Engineer: How does a binder grip a surface where greasy side chains sit among charges of both signs and exposed backbone? That is the problem on bacterial sporulation initiation phosphotransferase F.

The target: MGNERKKILVVDDEVLIGITLRIVLSSEGAVEYAANGKEALEKIAGATYDVFIVDMNMPIMNGMEFYKEAVKTFSGIKERIIFFTGTCEESCLSFFREHKLRYLAKPSEPEYLKDSVREILEQNQTLIVNS

The starting nanobody: QVQLQESGGGLVQAGGSLRLSCAVSGSFRYIQNMGWYRQAPGKQREFVASIDINGNTNYRDSVKGRFTISRDNAKNTVYLQMNSLKPEDTAVYYCNALAYGRSPSGGIEDYWGQGTQVTVSS

A model of the two together, with the target as the first chain:
């Protein structure tokens, strides 16, 4: 019955977001950090993550670019990603609608973020049907 | 079920003003974004304005400076103040909400109102 601790990748160019989310989400899993989409792609090539919390506006590779690359090689990322972003123009809203993606506007109540993470973890767990 | 109800449409002369309202009701946890879209006869629906849960706004360029979106989180209501109306603003205006529903089954859900007619006479 022992499950390995869940792994959460925070992808955000603001390091304080990474620090804050590690504290906020410590009860949900181990939090790792990437400063942009390119770093995030490198990390997911070398490890498995249960949840991704991704900013849209980042240098080098933004959140939308990251998602479009990641779906090519990492099945299930759509069901494991939460966009956590401050600016959301119509192109951004249209992207979330088109791909049916989760998003939370910055800043967010900690409980909204925890709820979203828990929903992902619950939905993507393999359920054992007991007789 | 989440429902959006628009009100405030009508007939107005060019240069006039209207204020649209959209109230959200039903089973939801929180609303991340609300907005207004419009559709004129024979045209595709187009974005007008949006406001997120924290009050950040975006506008279509053609309405900047004339339209103001605002939100009352306590009432789950969004407003569109439309000033200096032009005949080309004539359309059915639809309210939109991106919200987490009551069910934990998925991510954010996309909800639409039935629309309210705005007609601007020259």

Analyst: It has to cover the nonpolar patches while giving polar groups partners. Every structure and effect here is computed by comparing predicted interfaces, not measured. Numbering is sequential along each chain, not by an antibody scheme.

Engineer: Binder Asn33, in CDR1, rests against target Leu93. If p.Asn33Asp were the only difference, would predicted binding remain the same?

Analyst: No, it would fall sharply. No reliable pose emerges, possibly because a charge is costly to bury beside leucine.

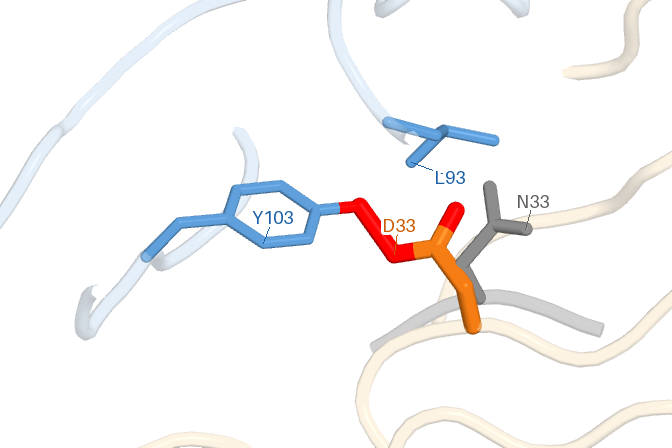
The p.Asn33Asp mutation with target Leu93 and Tyr103, showing the old side chain in gray, the new in orange and target residues in blue. Only one of the repeated predictions is pictured each time, with dashes for its possible hydrogen bonds; a bond that most other predictions lack is treated as absent in the text.

Engineer: In CDR3, Pro104 touches target Glu119, and its backbone hydrogen-bonds to Gln123. Would p.Pro104Asn make the binder better?

Analyst: Probably not; it looks unchanged, so proline stays. Asparagine keeps both contacts, suggesting neither needs the ring.

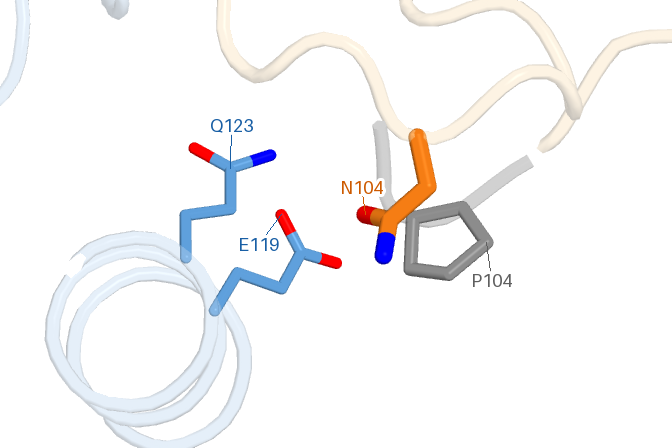
The p.Pro104Asn mutation with target Glu119 and Gln123.

Engineer: CDR1's Arg29 forms a salt bridge with target Glu119. Classify p.Arg29Trp as affinity-enhancing, affinity-reducing or neutral.

Analyst: Strongly affinity-reducing, by prediction. The binder's placement becomes uncertain; a bulky aromatic ring may fit this acidic spot poorly.

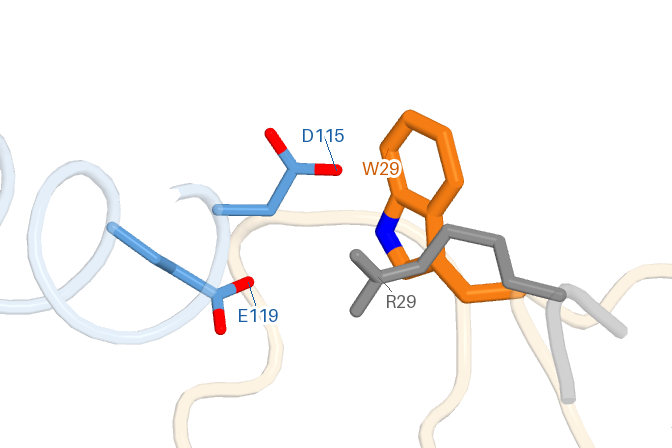
The p.Arg29Trp mutation with target Asp115 and Glu119.

Engineer: CDR1's Tyr30 leans on target Tyr112. Is p.Tyr30Leu expected to keep, gain or lose binding?

Analyst: Likely to keep it, and it isn't adopted. Leucine also meets Tyr112, so aromaticity seems optional. Binder Ser105 gains a backbone hydrogen bond to target Arg102.

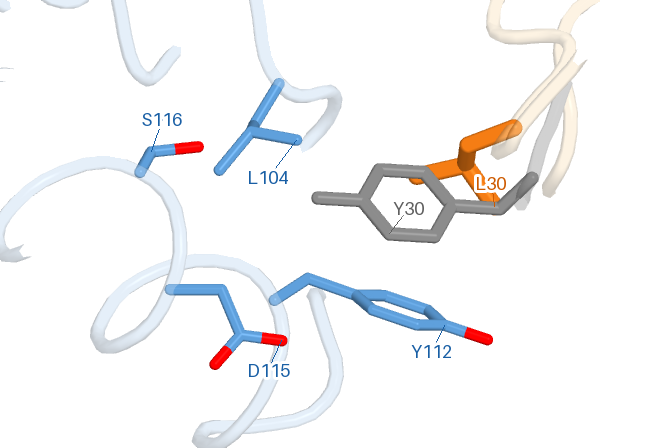
The p.Tyr30Leu mutation with target Leu104, Tyr112, Asp115 and Ser116.

Engineer: Does p.Arg29Ser, replacing the arginine paired with target Glu119, weaken or strengthen binding?

Analyst: Neither; predicted binding is steady, and arginine stays. Serine has no lasting contact, and binder Gly106 loses its backbone bond to target Arg102. The bridge appears dispensable in this design.

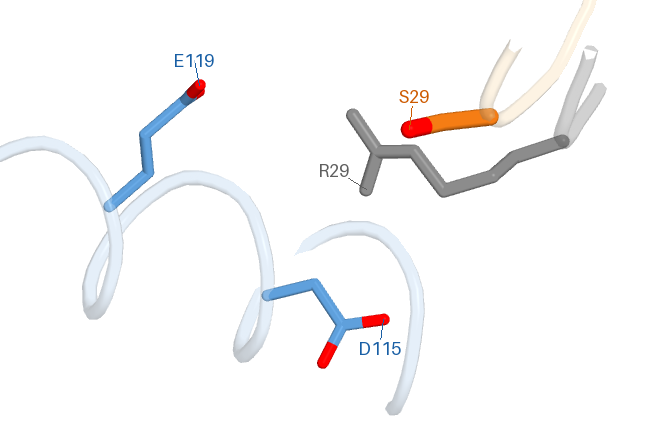
The p.Arg29Ser mutation with target Asp115 and Glu119.

Engineer: CDR2's Ser50 grazes target Leu93. With p.Ser50Lys alone, would binding stay the same?

Analyst: No, it is predicted to drop steeply, with no dependable pose. A long, charged lysine probably finds too little room there.

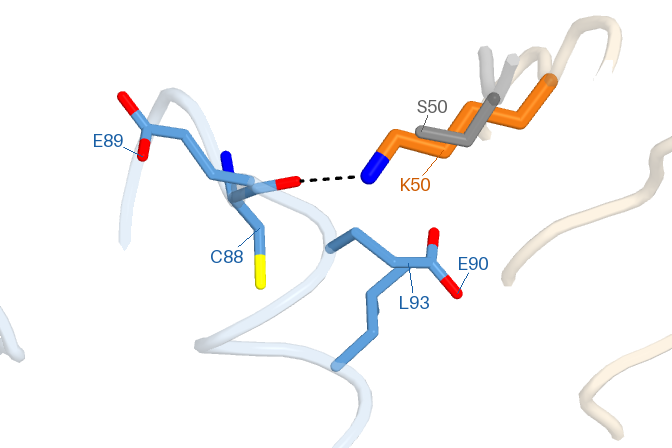
The p.Ser50Lys mutation with target Cys88, Glu89, Glu90 and Leu93.

Engineer: This round pairs p.Asn33Leu with p.Asn54Val. Binder Asn33 touches target Leu93, while CDR2's Asn54 hydrogen-bonds to the target backbone at Lys106 and Pro107. Would the pair improve the binder?

Analyst: Probably not; it looks far worse, with no convincing pose. Valine's side chain cannot make those bonds, though either mutation could be responsible.

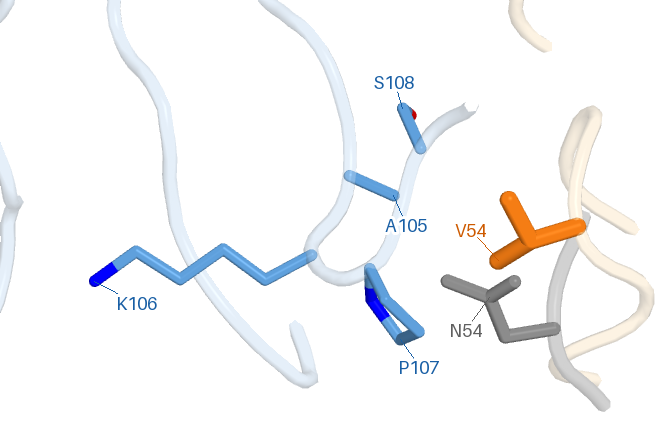
The p.Asn54Val mutation with target Ala105, Lys106, Pro107 and Ser108.

Engineer: Binder Tyr30 contacts target Tyr112, and CDR3's Asp110 lies against target Arg97 in a salt bridge. How would you classify p.Tyr30Val with p.Asp110Arg?

Analyst: As greatly reducing predicted affinity, leaving the pose unresolved. Repulsion between arginines is plausible, but neither mutation is tried alone.

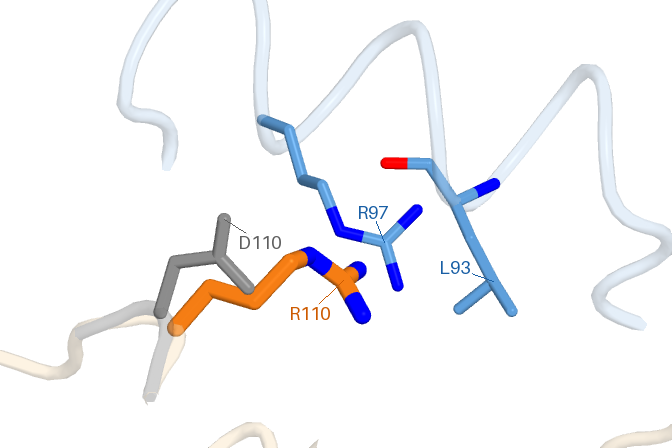
The p.Asp110Arg mutation, laid onto the earlier design's pose, with target Leu93 and Arg97.

Engineer: CDR2's Asp52 only brushes target Ala105. Should p.Asp52Ala keep, gain or lose binding?

Analyst: It is likely to lose binding. Alanine skims target Tyr103 and Ala105. Binder Ile53 and Asn56 gain contacts, but binder Gln32 loses its bond to Ala105's backbone, and binder Leu98 leaves target Leu93. Aspartate may help position the surrounding loops.

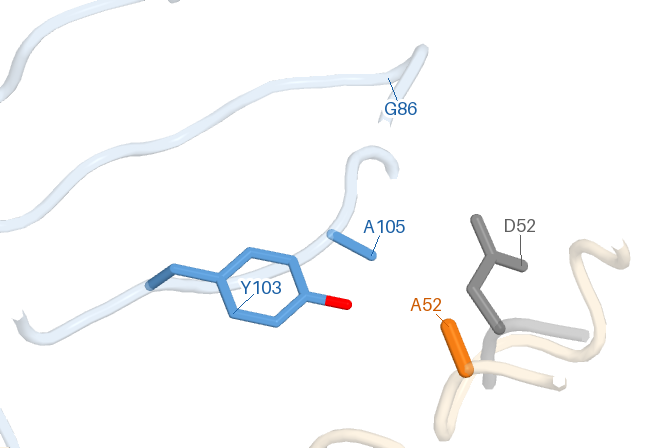
The p.Asp52Ala mutation with target Gly86, Tyr103 and Ala105.

Engineer: So the starting design still stands. CDR3's Tyr100 hydrogen-bonds to the backbone of target Tyr103. Does p.Tyr100Met weaken or strengthen binding?

Analyst: It strengthens predicted binding, giving the best design so far. Methionine lies against target Arg102, Tyr103 and Leu104; a flexible, nonpolar chain may fit this strand better. Binder Ile108 also reaches target Lys100, while binder Gly106 loses its bond to Arg102.

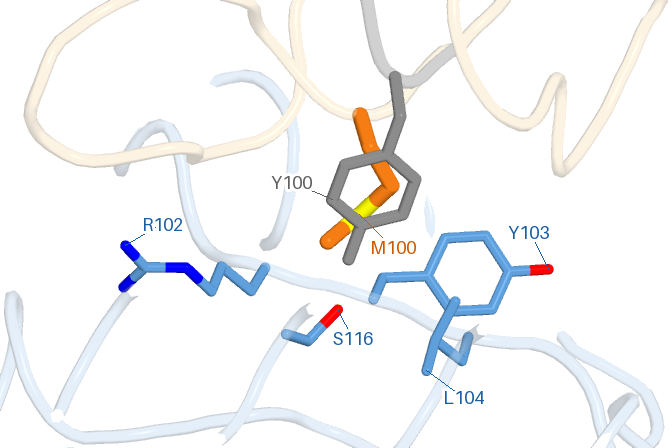
The p.Tyr100Met mutation with target Arg102, Tyr103, Leu104 and Ser116.

Engineer: CDR1's Gln32 touches target Tyr103 and Leu104 and hydrogen-bonds to Ala105's backbone. If p.Gln32Met were the only further change, would binding remain the same?

Analyst: No, it is expected to decrease, so glutamine stays. Methionine keeps the packing without the bond, and binder Met100 slips off Tyr103 and Leu104. The amide probably anchors this region.

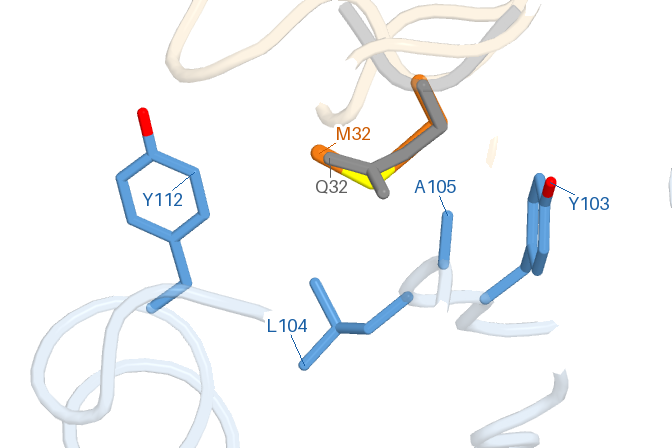
The p.Gln32Met mutation with target Tyr103, Leu104, Ala105 and Tyr112.

Engineer: CDR2's Thr57 has no stable contact, and CDR3's Gly107 just reaches target Lys100, Leu101 and Arg102. Would p.Thr57Tyr with p.Gly107Ala make the binder better?

Analyst: Probably, yes, and both carry forward. Tyrosine grazes target Thr87, and alanine settles against Lys100. Binder Ile108 gains packing with target Arg97 and Arg102, although binder Met100 loses some packing and binder Tyr30 loses a hydrogen bond to target Asp115. Alanine might stiffen the loop, but the credit cannot be divided.

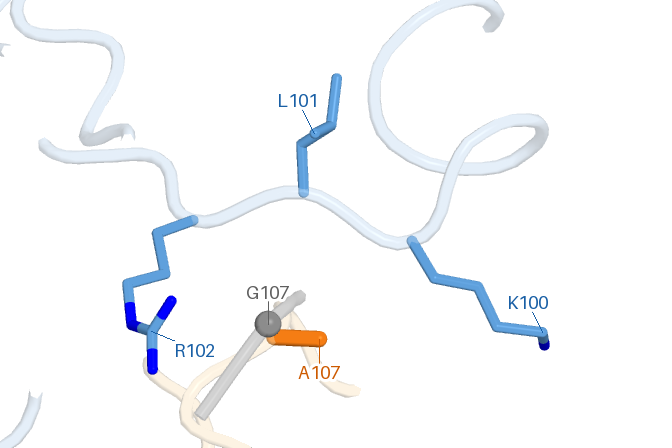
The p.Gly107Ala mutation with target Lys100, Leu101 and Arg102.

Engineer: Binder Arg29 still pairs with target Glu119. Classify p.Arg29Ser on this newer design.

Analyst: Strongly affinity-reducing in the prediction, despite being neutral earlier, and it is dropped. Serine again lacks a steady partner. Binder Ile108 leaves target Arg97 and Arg102, while binder Asn56 and Met100 gain contacts. The bridge's value apparently depends on the rest of the binder.

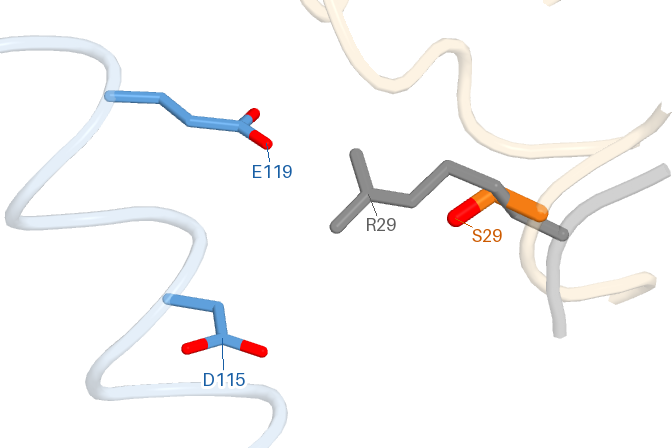
The p.Arg29Ser mutation with target Asp115 and Glu119.

Engineer: CDR3's Leu98 sits against target Leu93 and Arg97. Is p.Leu98Asp expected to keep, gain or lose binding?

Analyst: Likely to lose a great deal, so leucine stays. Aspartate forms a salt bridge with Arg97 and hydrogen-bonds to target Tyr103, and binder Arg29 and Tyr30 gain contacts. However, binder Gln32 loses its bond to the target backbone, and binder Ala107 and Ile108 lose packing. The new polar bonds probably cannot repay burying a charge.

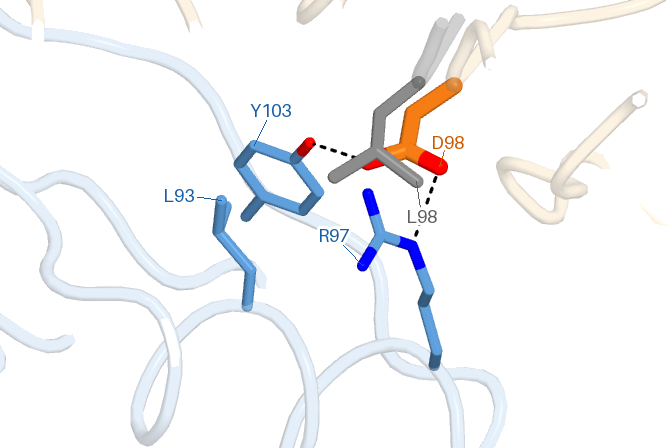
The p.Leu98Asp mutation with target Leu93, Arg97 and Tyr103.

Engineer: Does p.Arg29Gly, at the position bridging to target Glu119, weaken or strengthen binding?

Analyst: It weakens modelled binding and isn't kept. Glycine holds no contact, though binder Met100 regains target Arg102 and Tyr103. This design again seems to need the bridge; the contacts don't explain why glycine costs less than serine.

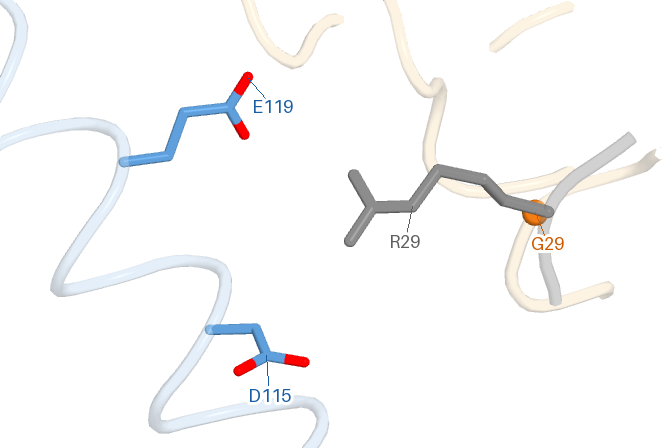
The p.Arg29Gly mutation with target Asp115 and Glu119.

Engineer: Binder Tyr30 still rests on target Tyr112. If p.Tyr30Arg were the only difference from the best design so far, would binding remain the same?

Analyst: No, it is predicted to increase, and the mutation is kept. Arginine also rests on Tyr112, so the contacts leave the gain unexplained. Attraction to nearby target Glu109 is one possibility.

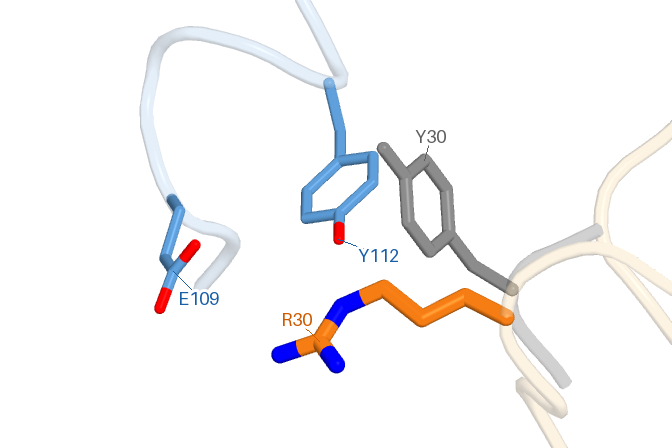
The p.Tyr30Arg mutation with target Glu109 and Tyr112.

Engineer: Which design is best overall?

Analyst: The one carrying p.Tyr30Arg, p.Thr57Tyr, p.Tyr100Met and p.Gly107Ala. It is predicted to bind far better than the start, with a confidently modelled interface.

Its sequence: QVQLQESGGGLVQAGGSLRLSCAVSGSFRRIQNMGWYRQAPGKQREFVASIDINGNYNYRDSVKGRFTISRDNAKNTVYLQMNSLKPEDTAVYYCNALAMGRSPSGAIEDYWGQGTQVTVSS

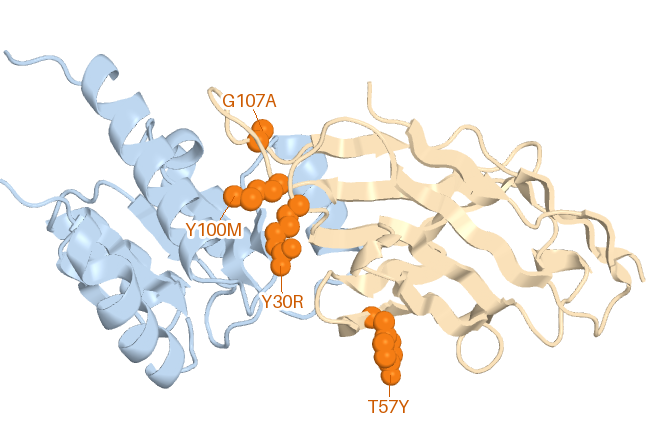
The final complex, with the target pale blue, the binder pale orange and the side chains that differ from the start as orange spheres.

Engineer: What does this target want from a binder?

Analyst: The predictions favor nonpolar packing from binder Leu98 on target Leu93 and Arg97, and from binder Met100 on target Leu104 and Tyr112. They favor an amide at binder position 32 for the target's backbone, and keeping binder Asn33 and Asp52. Binder Asn54 and Asp110 look useful, as do Tyr57 and Ala107, but that evidence comes from paired mutations.

Near the target's acidic helix, they favor arginine at binder positions 29 and 30, one bridging to Glu119 and the other covering Tyr112. They disfavor aspartate at binder positions 33 and 98, lysine at 50 and tryptophan at 29, and they caution against assuming that a neutral mutation stays neutral once other positions change.